Antibody substitutions at the interface with an Xcc1710-like protein

The target is the Xcc1710-like domain-containing protein from a Gammaproteobacteria bacterium.

Target sequence: MELTKDNSNNNNFIKNYENHIVYIGNSVYKKNIIISRRKIDVWNIIGIESLSIDDFSLILDLNPEIVIVGTGDKFLSPNPEILYNLNNNNIGLEYMITESACKTFNVLLSENRNVVAALYL

Starting antibody Fv, with the heavy and light chains each numbered sequentially: VH: QVQLVESGGGLVQPGGSLRLSCAASGFSISFLVMSWVRQAPGKGLEWVSAIGGNAGDTYYADSVKGRFTISRDNSKNTLYLQMNSLRAEDTAVYYCARLGPSSYPEELPGVWGQGTLVTVSS VL: QSALTQPASVSGSPGQSITISCTGTSSDVEYLRYVSWYQQHPGKAPKLMIYGDSYRPSGVSNRFSGSKSGNTASLTISGLQAGDEADYYCSSEAYGEPRHVFGTGTKVEIK

Predicted starting complex, target first:
């Protein structure tokens, strides 16, 4: 399974998602967050149904290969403006419920992909 | 060149079972929302099922819930639809499709297979 | 079995513009979300013409345009050509699931 300590020690693998709380390392996150391999930031959005491209400015600065958006307990489709802009930057975008987003992020991270997850909790 | 190819359709009696396959090429389906859509002869399009980013993230139309199971084998880049307890009203051409956004520019939304015919008849 | 409401047929002469409507009417989709439009010729798989209400995929003629106002989406085909004769379906995502609801379909006829 795990062959090296270096991956687990420095990577932001999500330990658990339960009751709208994300557990990463020794930290607990109750507010919306943006997660990449080495960084975690607060995701300051008005609401998951009213996202705009401006809500992705920090994500664009990370220049990821793939963005996974966790939409909470209910699935929401991507805003076409956001999809259009990210695709023009050669950035993949996929929406899913937050529980699935956590699992997908960990899988892609373990595959050494340049992934960012933006999680609505 | 992205492509979806369905297979596994055929003639089956009511109460029978079939397993449909959808082989993807030119793009990976591993974390994408993938869907099955069907079209009865001479009728419109009907959404049947979708699978999301992981194996447990499955969704079904009420008309097939409990009888159909969607799954995916990422190592084979293949989507499946297991159809049990088939009824005459399940007779249709079954398409697999990428209805959601692409994760990469070359995997644009709107990729459909050519379909596979399922006929449920005694 | 919910479906979005479309007219059964729309006809036009070569060179004219036509508009196909699509209205949300089901308990699964009370209001349209991001709407797609598909063209389907007999015996063929559907082809995506418009997504996200008004975006055109690469390779789709700019004679096809989409719009949405309130709970009604529209596909407009300008400069109508014989090759546009086909069935057209709208679709919308349902709220809360990656489920799509298709319209009843519209046959476009060239007269």
């Amino acid at each position: 399974m795990e062959l090296t300590k270096d991956n687990s020690n420095n990577n932001n693998f999500i330990k658990n998602y339960e009751n709208h709380i994300v557990y990463i390392g020794n930290s607990v996150y109750k507010k919306n967050i943006i997660i990449s391999r080495r960084k975690i930031d607060v995701w300051n959005i008005i609401g998951i149904e009213s996202l705009s491209i401006d809500d992705f400015s920090l994500i664009l600065d990370l220049n990821p290969e793939i963005v996974i958006v966790g939409t909470g307990d209910k699935f929401l489709s991507p805003n076409p403006e956001i999809l259009y802009n990210l695709n023009n930057n050669n950035i993949g975008l996929e929406y899913m419920i937050t529980e699935s987003a956590c699992k997908t992020f960990n899988v892609l991270l373990s595959e050494n992909r340049n992934v960012v997850a933006a999680l609505y909790l | 060149q992205v492509q979806l190819v369905e297979s596994g359709g055929g003639l089956v009696q009511p109460g029978g079972s079939l397993r449909l396959s959808c082989a993807a090429s030119g793009f990976s389906i591993s974390f994408l929302v993938m869907s099955w859509v069907r079209q009865a002869p001479g009728k419109g399009l009907e959404w049947v099922s979708a699978i999301g980013g992981n194996a447990g993230d499955t969704y079904y139309a009420d008309s097939v819930k409990g009888r159909f199971t969607i799954s995916r084998d990422n190592s084979k880049n293949t989507l499946y639809l297991q159809m049990n307890s088939l009824r005459a009203e399940d007779t249709a051409v079954y398409y697999c499709a990428r209805l959601g956004p692409s994760s990469y520019p070359e995997e644009l939304p709107g990729v459909w297979g050519q379909g596979t015919l399922v006929t449920v008849s005694s | 079995q919910s479906a979005l409401t479309q007219p059964a047929s729309v006809s036009g002469s070569p060179g004219q513009s036509i508009t196909i409507s699509c209205t949300g009417t089901s308990s699964d989709v009370e209001y349209l979300r991001y709407v797609s439009w598909y063209q389907q010729h007999p015996g063929k798989a559907p082809k995506l013409m418009i997504y996200g209400d008004s975006y055109r995929p690469s390779g789709v003629s700019n004679r096809f345009s989409g719009s949405k106002s309130g709970n009604t989406a529209s596909l407009t085909i300008s400069g109508l050509q014989a090759g546009d004769e086909a069935d057209y379906y709208c679709s919308s995502e349902a709220y809360g699931e990656p489920r799509h609801v298709f319209g009843t379909g519209t046959k476009v006829e060239i007269k």

All structures and effects on binding described here come from computation, and none has been measured.

The first variant combines heavy Ser102 to Leu, light Tyr55 to Arg and light Gly96 to Phe, and the call for predicted binding is strongly unfavorable. It cannot be placed reliably on the target, so the starting design remains the template, the best design so far. There, heavy Ser102 only grazes target Asn87, light Tyr55 lies against helical Pro80 and Tyr84, and light Gly96 makes a main-chain hydrogen bond with target Phe75. Losing the tyrosine ring or crowding that close backbone approach could each be costly.

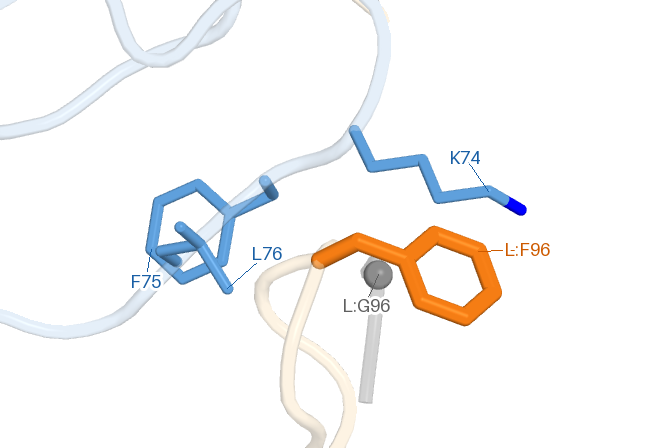
Light Gly96 to Phe, superposed on the template's pose near target Lys74, Phe75 and Leu76, with the old side chain gray, the new one orange and the target blue. Throughout, dashed lines are the polar contacts of just the one model drawn; some don't hold up in repeat predictions, and the text doesn't count them.

If heavy Phe31 to Trp, heavy Leu32 to Ile and light Pro98 to Phe are introduced, the predicted verdict is severe impairment. No dependable binding mode emerges. In the template, Phe31 of CDR-H1 sits among target Ile66, Ile68, Glu94 and Thr104, with Leu32 also against Glu94, while light Pro98 rests on target Phe75. All the replacements are hydrophobic, so I suspect size and shape matter here as much as chemical class.

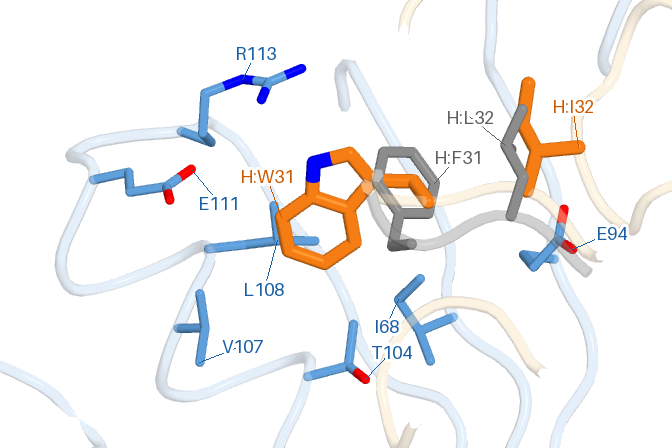
Heavy Phe31 to Trp and Leu32 to Ile, superposed on the template's pose near target Ile68, Glu94 and Thr104.

The predicted outcome of heavy Leu32 to Phe with heavy Gly53 to Met is a large loss of binding. Leu32 had leaned on target Glu94, and Gly53 of CDR-H2 had just reached Met96 on the same strand. Both substitutions add bulk beside that strand, where room may be short, but the variant's placement is too uncertain to show a clash.

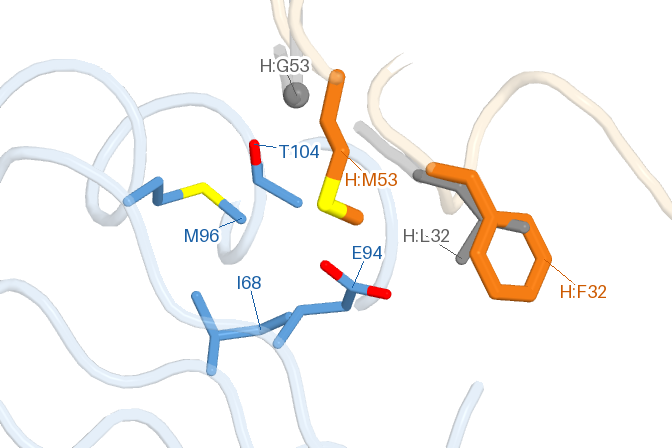
Heavy Gly53 to Met and Leu32 to Phe, with target Glu94 and Met96.

Heavy Gly53 to Phe, heavy Pro101 to Ser and light Glu93 to Gln are evaluated together, and the computed call is strongly unfavorable. Again the complex is poorly defined. Besides putting a large group at heavy 53, this variant removes the proline that meets target Leu83 and probably stiffens CDR-H3. It also neutralizes the glutamate that hydrogen bonds to target Ser77. Their separate effects cannot be told apart.

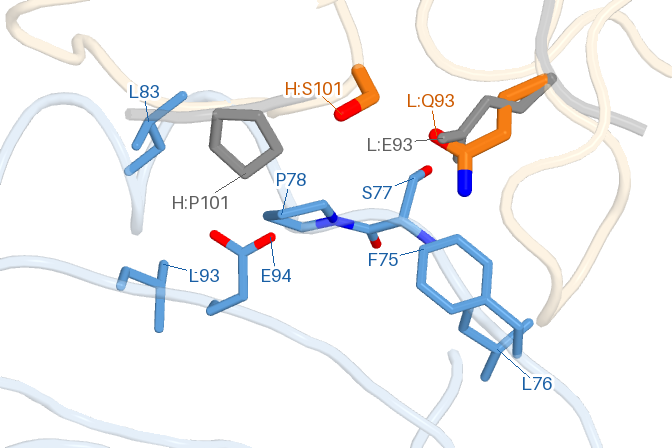
Light Glu93 to Gln and heavy Pro101 to Ser, superposed on the template's pose near target Ser77 and Leu83.

With heavy Leu32 to Pro, heavy Tyr104 to Ile and light Tyr51 to Arg, the expected verdict is severe impairment. The model settles on no trustworthy arrangement. Tyr104 of CDR-H3 had covered target Ile66 and hydrogen bonded to Arg113, a pairing an isoleucine side chain cannot offer. Light Tyr51, a framework residue, had contacted target Leu83, an unpromising partner for a charge. Proline may also distort CDR-H1 where Leu32 met target Glu94.

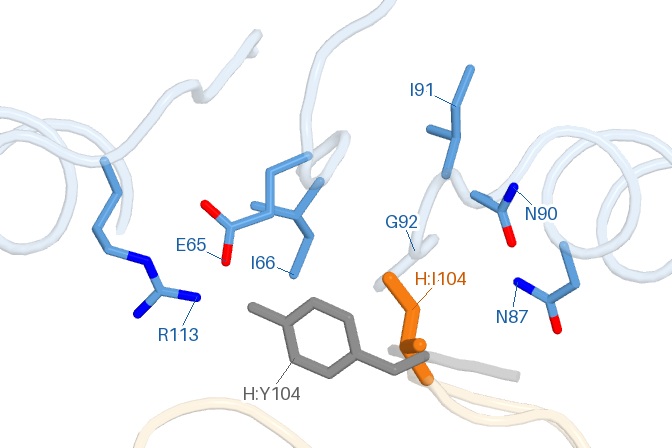
Heavy Tyr104 to Ile, with target Ile66 and Arg113.

The predicted outcome of heavy Asn54 to Tyr, Pro105 to Tyr and Glu106 to Ser is a gain in binding. Position 54 trades a hydrogen bond to target Ser100 for contact with Lys103, Thr104 and Val107, a helical face that suits a broad ring. Position 105 gives up its contact with target Asn90, and 106 has no persistent partner before or after. Nearby, heavy Ala55 and Asp57 reach target Ser100 and Ile97, and heavy Ser102 hydrogen bonds to Glu94, though heavy Phe31 leaves Ile68. Tyr54 is the most visible explanation, but it is not tested alone. All three substitutions enter the template.

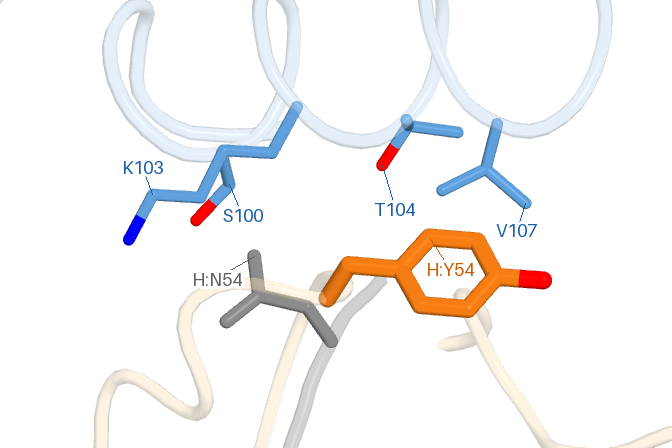
Heavy Asn54 to Tyr, with target Ser100, Lys103, Thr104 and Val107.

Heavy Pro109 to Arg is evaluated by itself, and the computed call is neutral. The proline makes no lasting contact, whereas the longer arginine hydrogen bonds to Asn87 on a target helix. Heavy Phe31 meanwhile regains target Ile68 and loses Met96. An exposed hydrogen bond competes with water and may be worth little. The template keeps its proline.

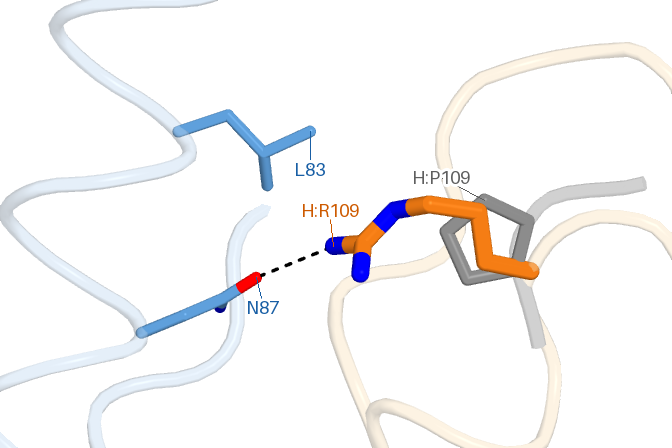
Heavy Pro109 to Arg, with target Leu83 and Asn87.

If light Gly96 to Pro is introduced alone, the predicted verdict is severe impairment. The antibody no longer has a well-defined position on the target. This CDR-L3 glycine had bonded backbone to backbone with target Phe75, and proline both restricts the main chain and lacks an amide hydrogen. Together with the earlier phenylalanine variant, this suggests that the close approach needs glycine's small size or flexibility.

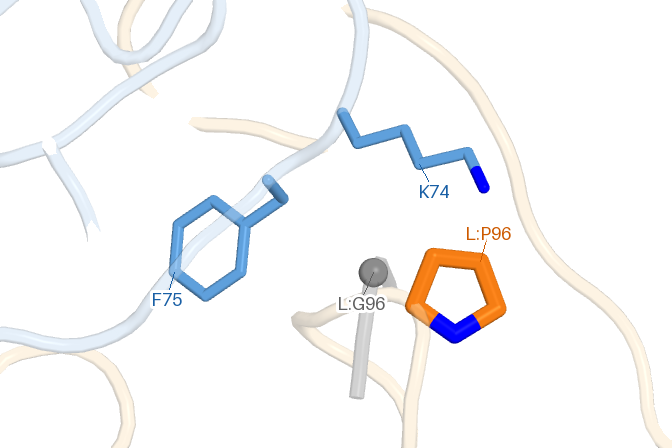
Light Gly96 to Pro, superposed on the template's pose near target Lys74 and Phe75.

For heavy Tyr54 to Gly, heavy Tyr104 to Phe and light Glu97 to Tyr, the modelled outcome is a large loss of binding. No credible complex is found. Glycine strips the ring from target Lys103, Thr104 and Val107. Phenylalanine could still cover target Ile66, Gly92 and Glu94, but has no hydroxyl to offer Arg113. Light Glu97 had only skimmed target Phe75. Either heavy substitution is a plausible cause, and neither is isolated.

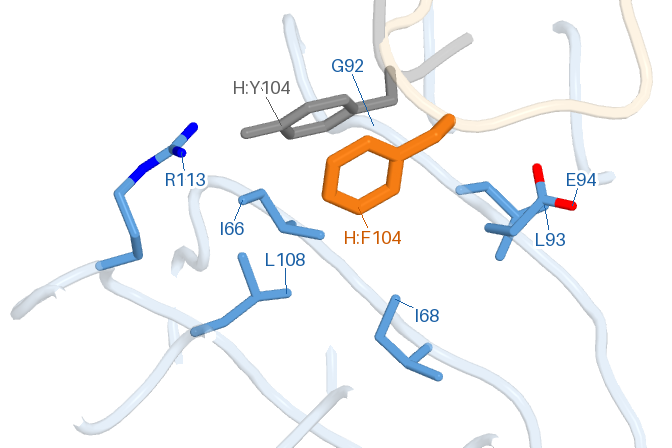
Heavy Tyr104 to Phe, with target Ile66, Gly92, Glu94 and Arg113.

Heavy Gly52 to Ser and Ser102 to Tyr are evaluated as a pair, and the call for predicted binding is favorable. Position 102 exchanges its hydrogen bond to target Glu94 for aromatic contact with Phe75 and Tyr95. Ser52 lightly meets those same rings and Met96, where glycine had no steady partner. The backbone of heavy Val33 now bonds to Glu94, and heavy Phe31 shifts from target Met96 toward Ile68 and Leu108. Heavy Ala55 loses target Ser100, and heavy Ser103 loses a bond to the Leu93 backbone. My reading is that the pair fills space around the target's aromatic rings while Glu94 stays satisfied. Both join the template.

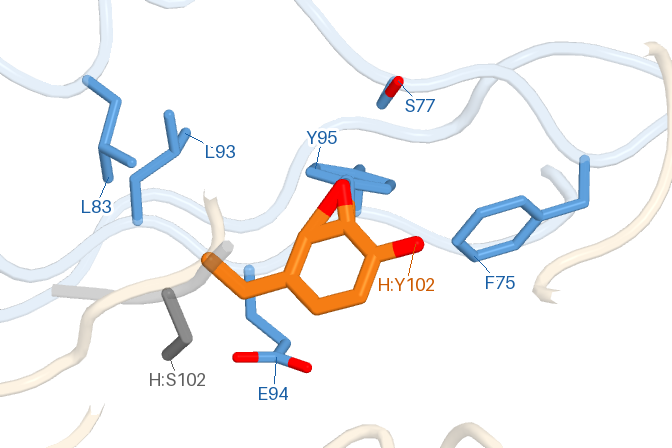
Heavy Ser102 to Tyr, with target Phe75, Glu94 and Tyr95.

If heavy Val33 to Ile is introduced, the expected verdict is essentially no change. Both residues touch target Phe75 and keep the backbone bond to Glu94, while light Tyr34 loses contact with target Ser77. The extra carbon seems to fit without finding anything new, and valine stays.

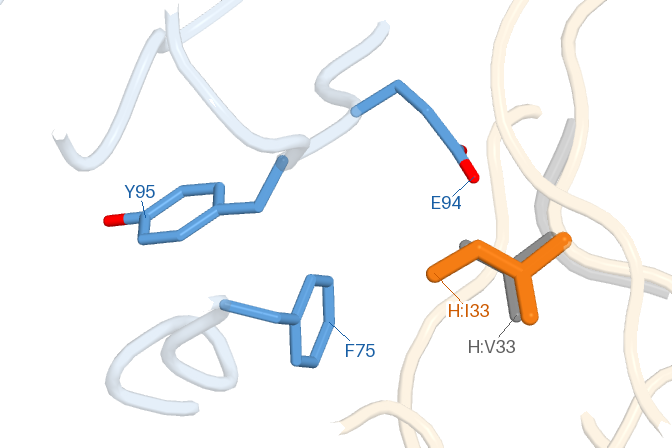
Heavy Val33 to Ile, with target Phe75, Glu94 and Tyr95.

The predicted outcome of heavy Phe31 to Val with heavy Tyr104 to Thr is a loss of binding. Valine still reaches target Thr104 and Leu108, but falls short of the strand residues Ile66, Ile68 and Glu94. The new heavy threonine touches target Asn87, giving up the tyrosine's contact with Ile66 and Gly92 and its hydrogen bonds to Glu65 and Arg113. Shortening both side chains probably leaves the hydrophobic strand surface underfilled. The template is unchanged.

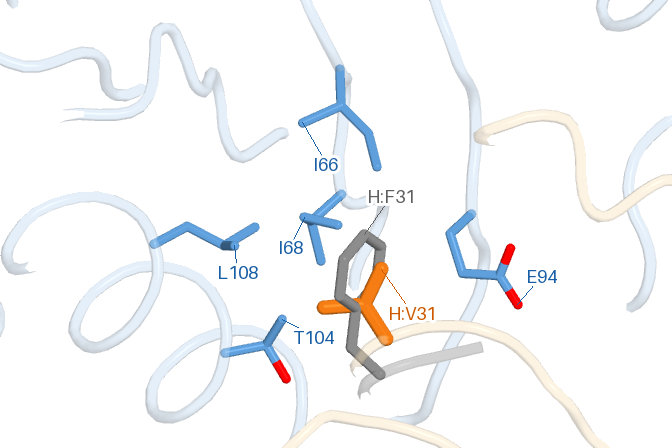
Heavy Phe31 to Val, with target Ile66, Ile68, Glu94, Thr104 and Leu108.

Heavy Phe31 to Tyr, Leu32 to Asn and Tyr102 to Trp are evaluated together, and the computed call is strongly unfavorable. The variant cannot be positioned with any assurance. It adds a hydroxyl in the largely hydrophobic site around target Ile68 and Leu108, makes the side chain against Glu94 polar, and enlarges the ring beside Phe75 and Tyr95. A buried hydroxyl or an oversized ring could be responsible, but that is conjecture.

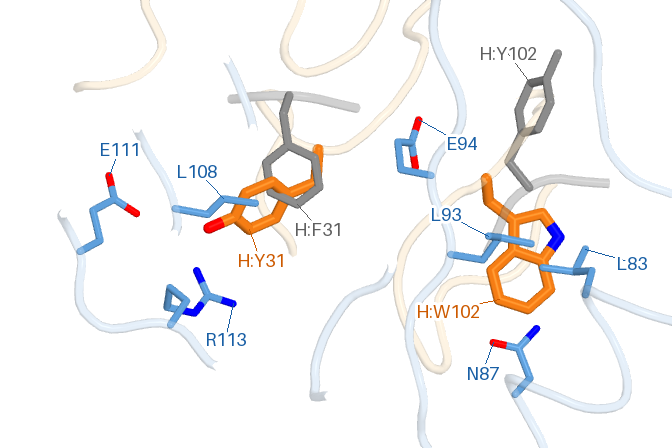
Heavy Phe31 to Tyr and Tyr102 to Trp, superposed on the template's pose near target Leu93, Glu94 and Leu108.

If heavy Pro109 to Arg is introduced into the present template, the predicted verdict is improvement. As before, arginine hydrogen bonds to target Asn87 where proline had no partner. This time heavy Tyr104 also gains a main-chain bond with target Leu93, and heavy Tyr105 settles on Ile91 and Gly92, although heavy Phe31 loses Ile66. Since the same substitution was neutral before Ser52 and Tyr102 arrived, the benefit probably lies in how the whole CDR-H3 loop now seats along the strand. Arg109 is carried forward.

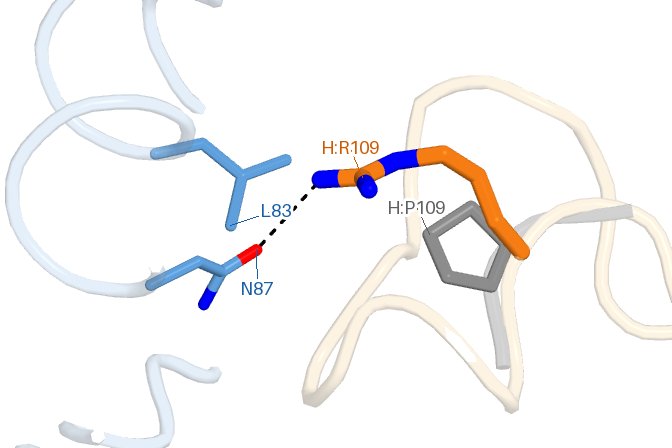
Heavy Pro109 to Arg in this template, with target Leu83 and Asn87.

The modelled outcome of heavy Ser103 to Arg, heavy Tyr105 to Leu and light Pro98 to Gly is a large loss of binding. Serine had sat against target Leu83, whereas arginine only brushes Leu83 and Asn87. Leucine fails to hold the tyrosine's contact with target Ile91 and Gly92. Light Gly98 hardly reaches target Phe75, and the main-chain bond from light Gly96 to that residue disappears, suggesting that the proline helps shape CDR-L3. None is retained.

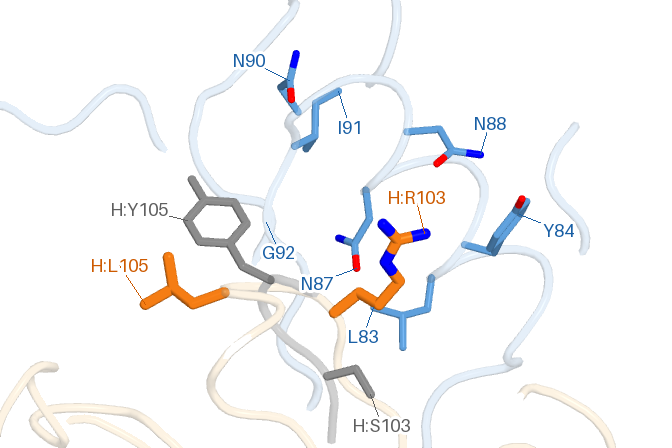
Heavy Ser103 to Arg and Tyr105 to Leu, with target Leu83, Asn87, Ile91 and Gly92.

Heavy Ser52 to Gly and Tyr105 to Pro, both returns to starting residues, are evaluated together, and the call for predicted binding is strongly unfavorable. Neither keeps a steady target contact. Heavy Val33 also loses target Phe75, and heavy Tyr104 loses its main-chain bond with Leu93. Heavy Phe31 and Ala55 recover target Ile66 and Ser100, evidently without compensating. Residues that were tolerable at the start seem not to suit the rearranged interface, and the template stands.

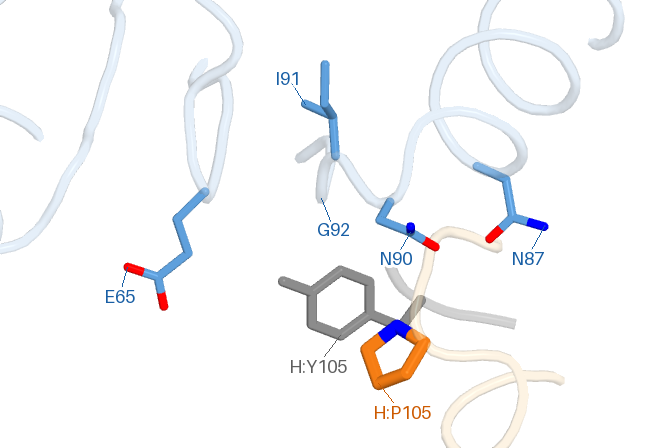
Heavy Tyr105 to Pro, with target Asn90, Ile91 and Gly92.

The best design overall carries heavy Gly52 to Ser, Asn54 to Tyr, Ser102 to Tyr, Pro105 to Tyr, Glu106 to Ser and Pro109 to Arg, with the light chain untouched. It is predicted to bind far better than the start, through a confidently modelled interface.

Final sequence: VH: QVQLVESGGGLVQPGGSLRLSCAASGFSISFLVMSWVRQAPGKGLEWVSAISGYAGDTYYADSVKGRFTISRDNSKNTLYLQMNSLRAEDTAVYYCARLGPYSYYSELRGVWGQGTLVTVSS VL: QSALTQPASVSGSPGQSITISCTGTSSDVEYLRYVSWYQQHPGKAPKLMIYGDSYRPSGVSNRFSGSKSGNTASLTISGLQAGDEADYYCSSEAYGEPRHVFGTGTKVEIK

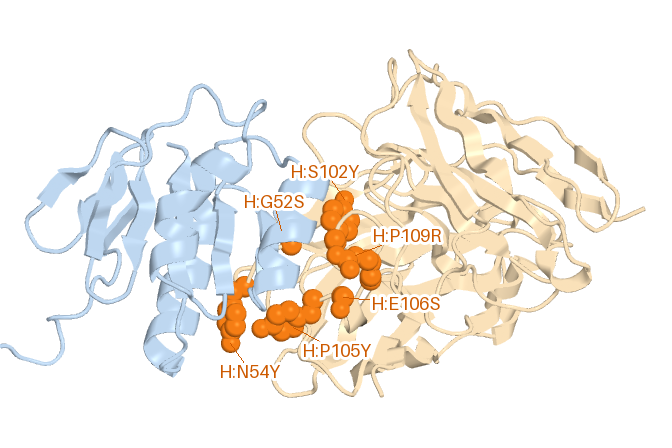
The whole final complex, with the target pale blue, the antibody pale orange and side chains that differ from the start as orange spheres.

For this target, the predictions favor aromatic side chains spread over its strands and neighboring helices. That means phenylalanine at heavy 31 against target Ile68 and Leu108, and tyrosines at heavy 54 on Thr104 and Val107, heavy 102 on Phe75, and heavy 104 and 105 along Ile91 to Leu93. Target Glu94 is served by a salt bridge from heavy Arg98, the backbone of heavy 33, where valine or isoleucine fits, and contact with heavy Leu32. Small residues suit heavy 52, 53 and 103, and arginine at heavy 109 helps in the company of Ser52 and Tyr102.

On the light chain, the predictions favor keeping Gly96 and Pro98 against target Phe75, Tyr34 and Tyr55 around Pro80, and the hydrogen bonds from Glu93 to target Ser77 and Tyr95 to target Glu49. The clearest thing to avoid is proline at light 96. Added bulk at heavy 53, replacement of heavy Leu32, and resizing the rings at heavy 31, 104 or 105 also look unfavorable, though that evidence comes from combined substitutions.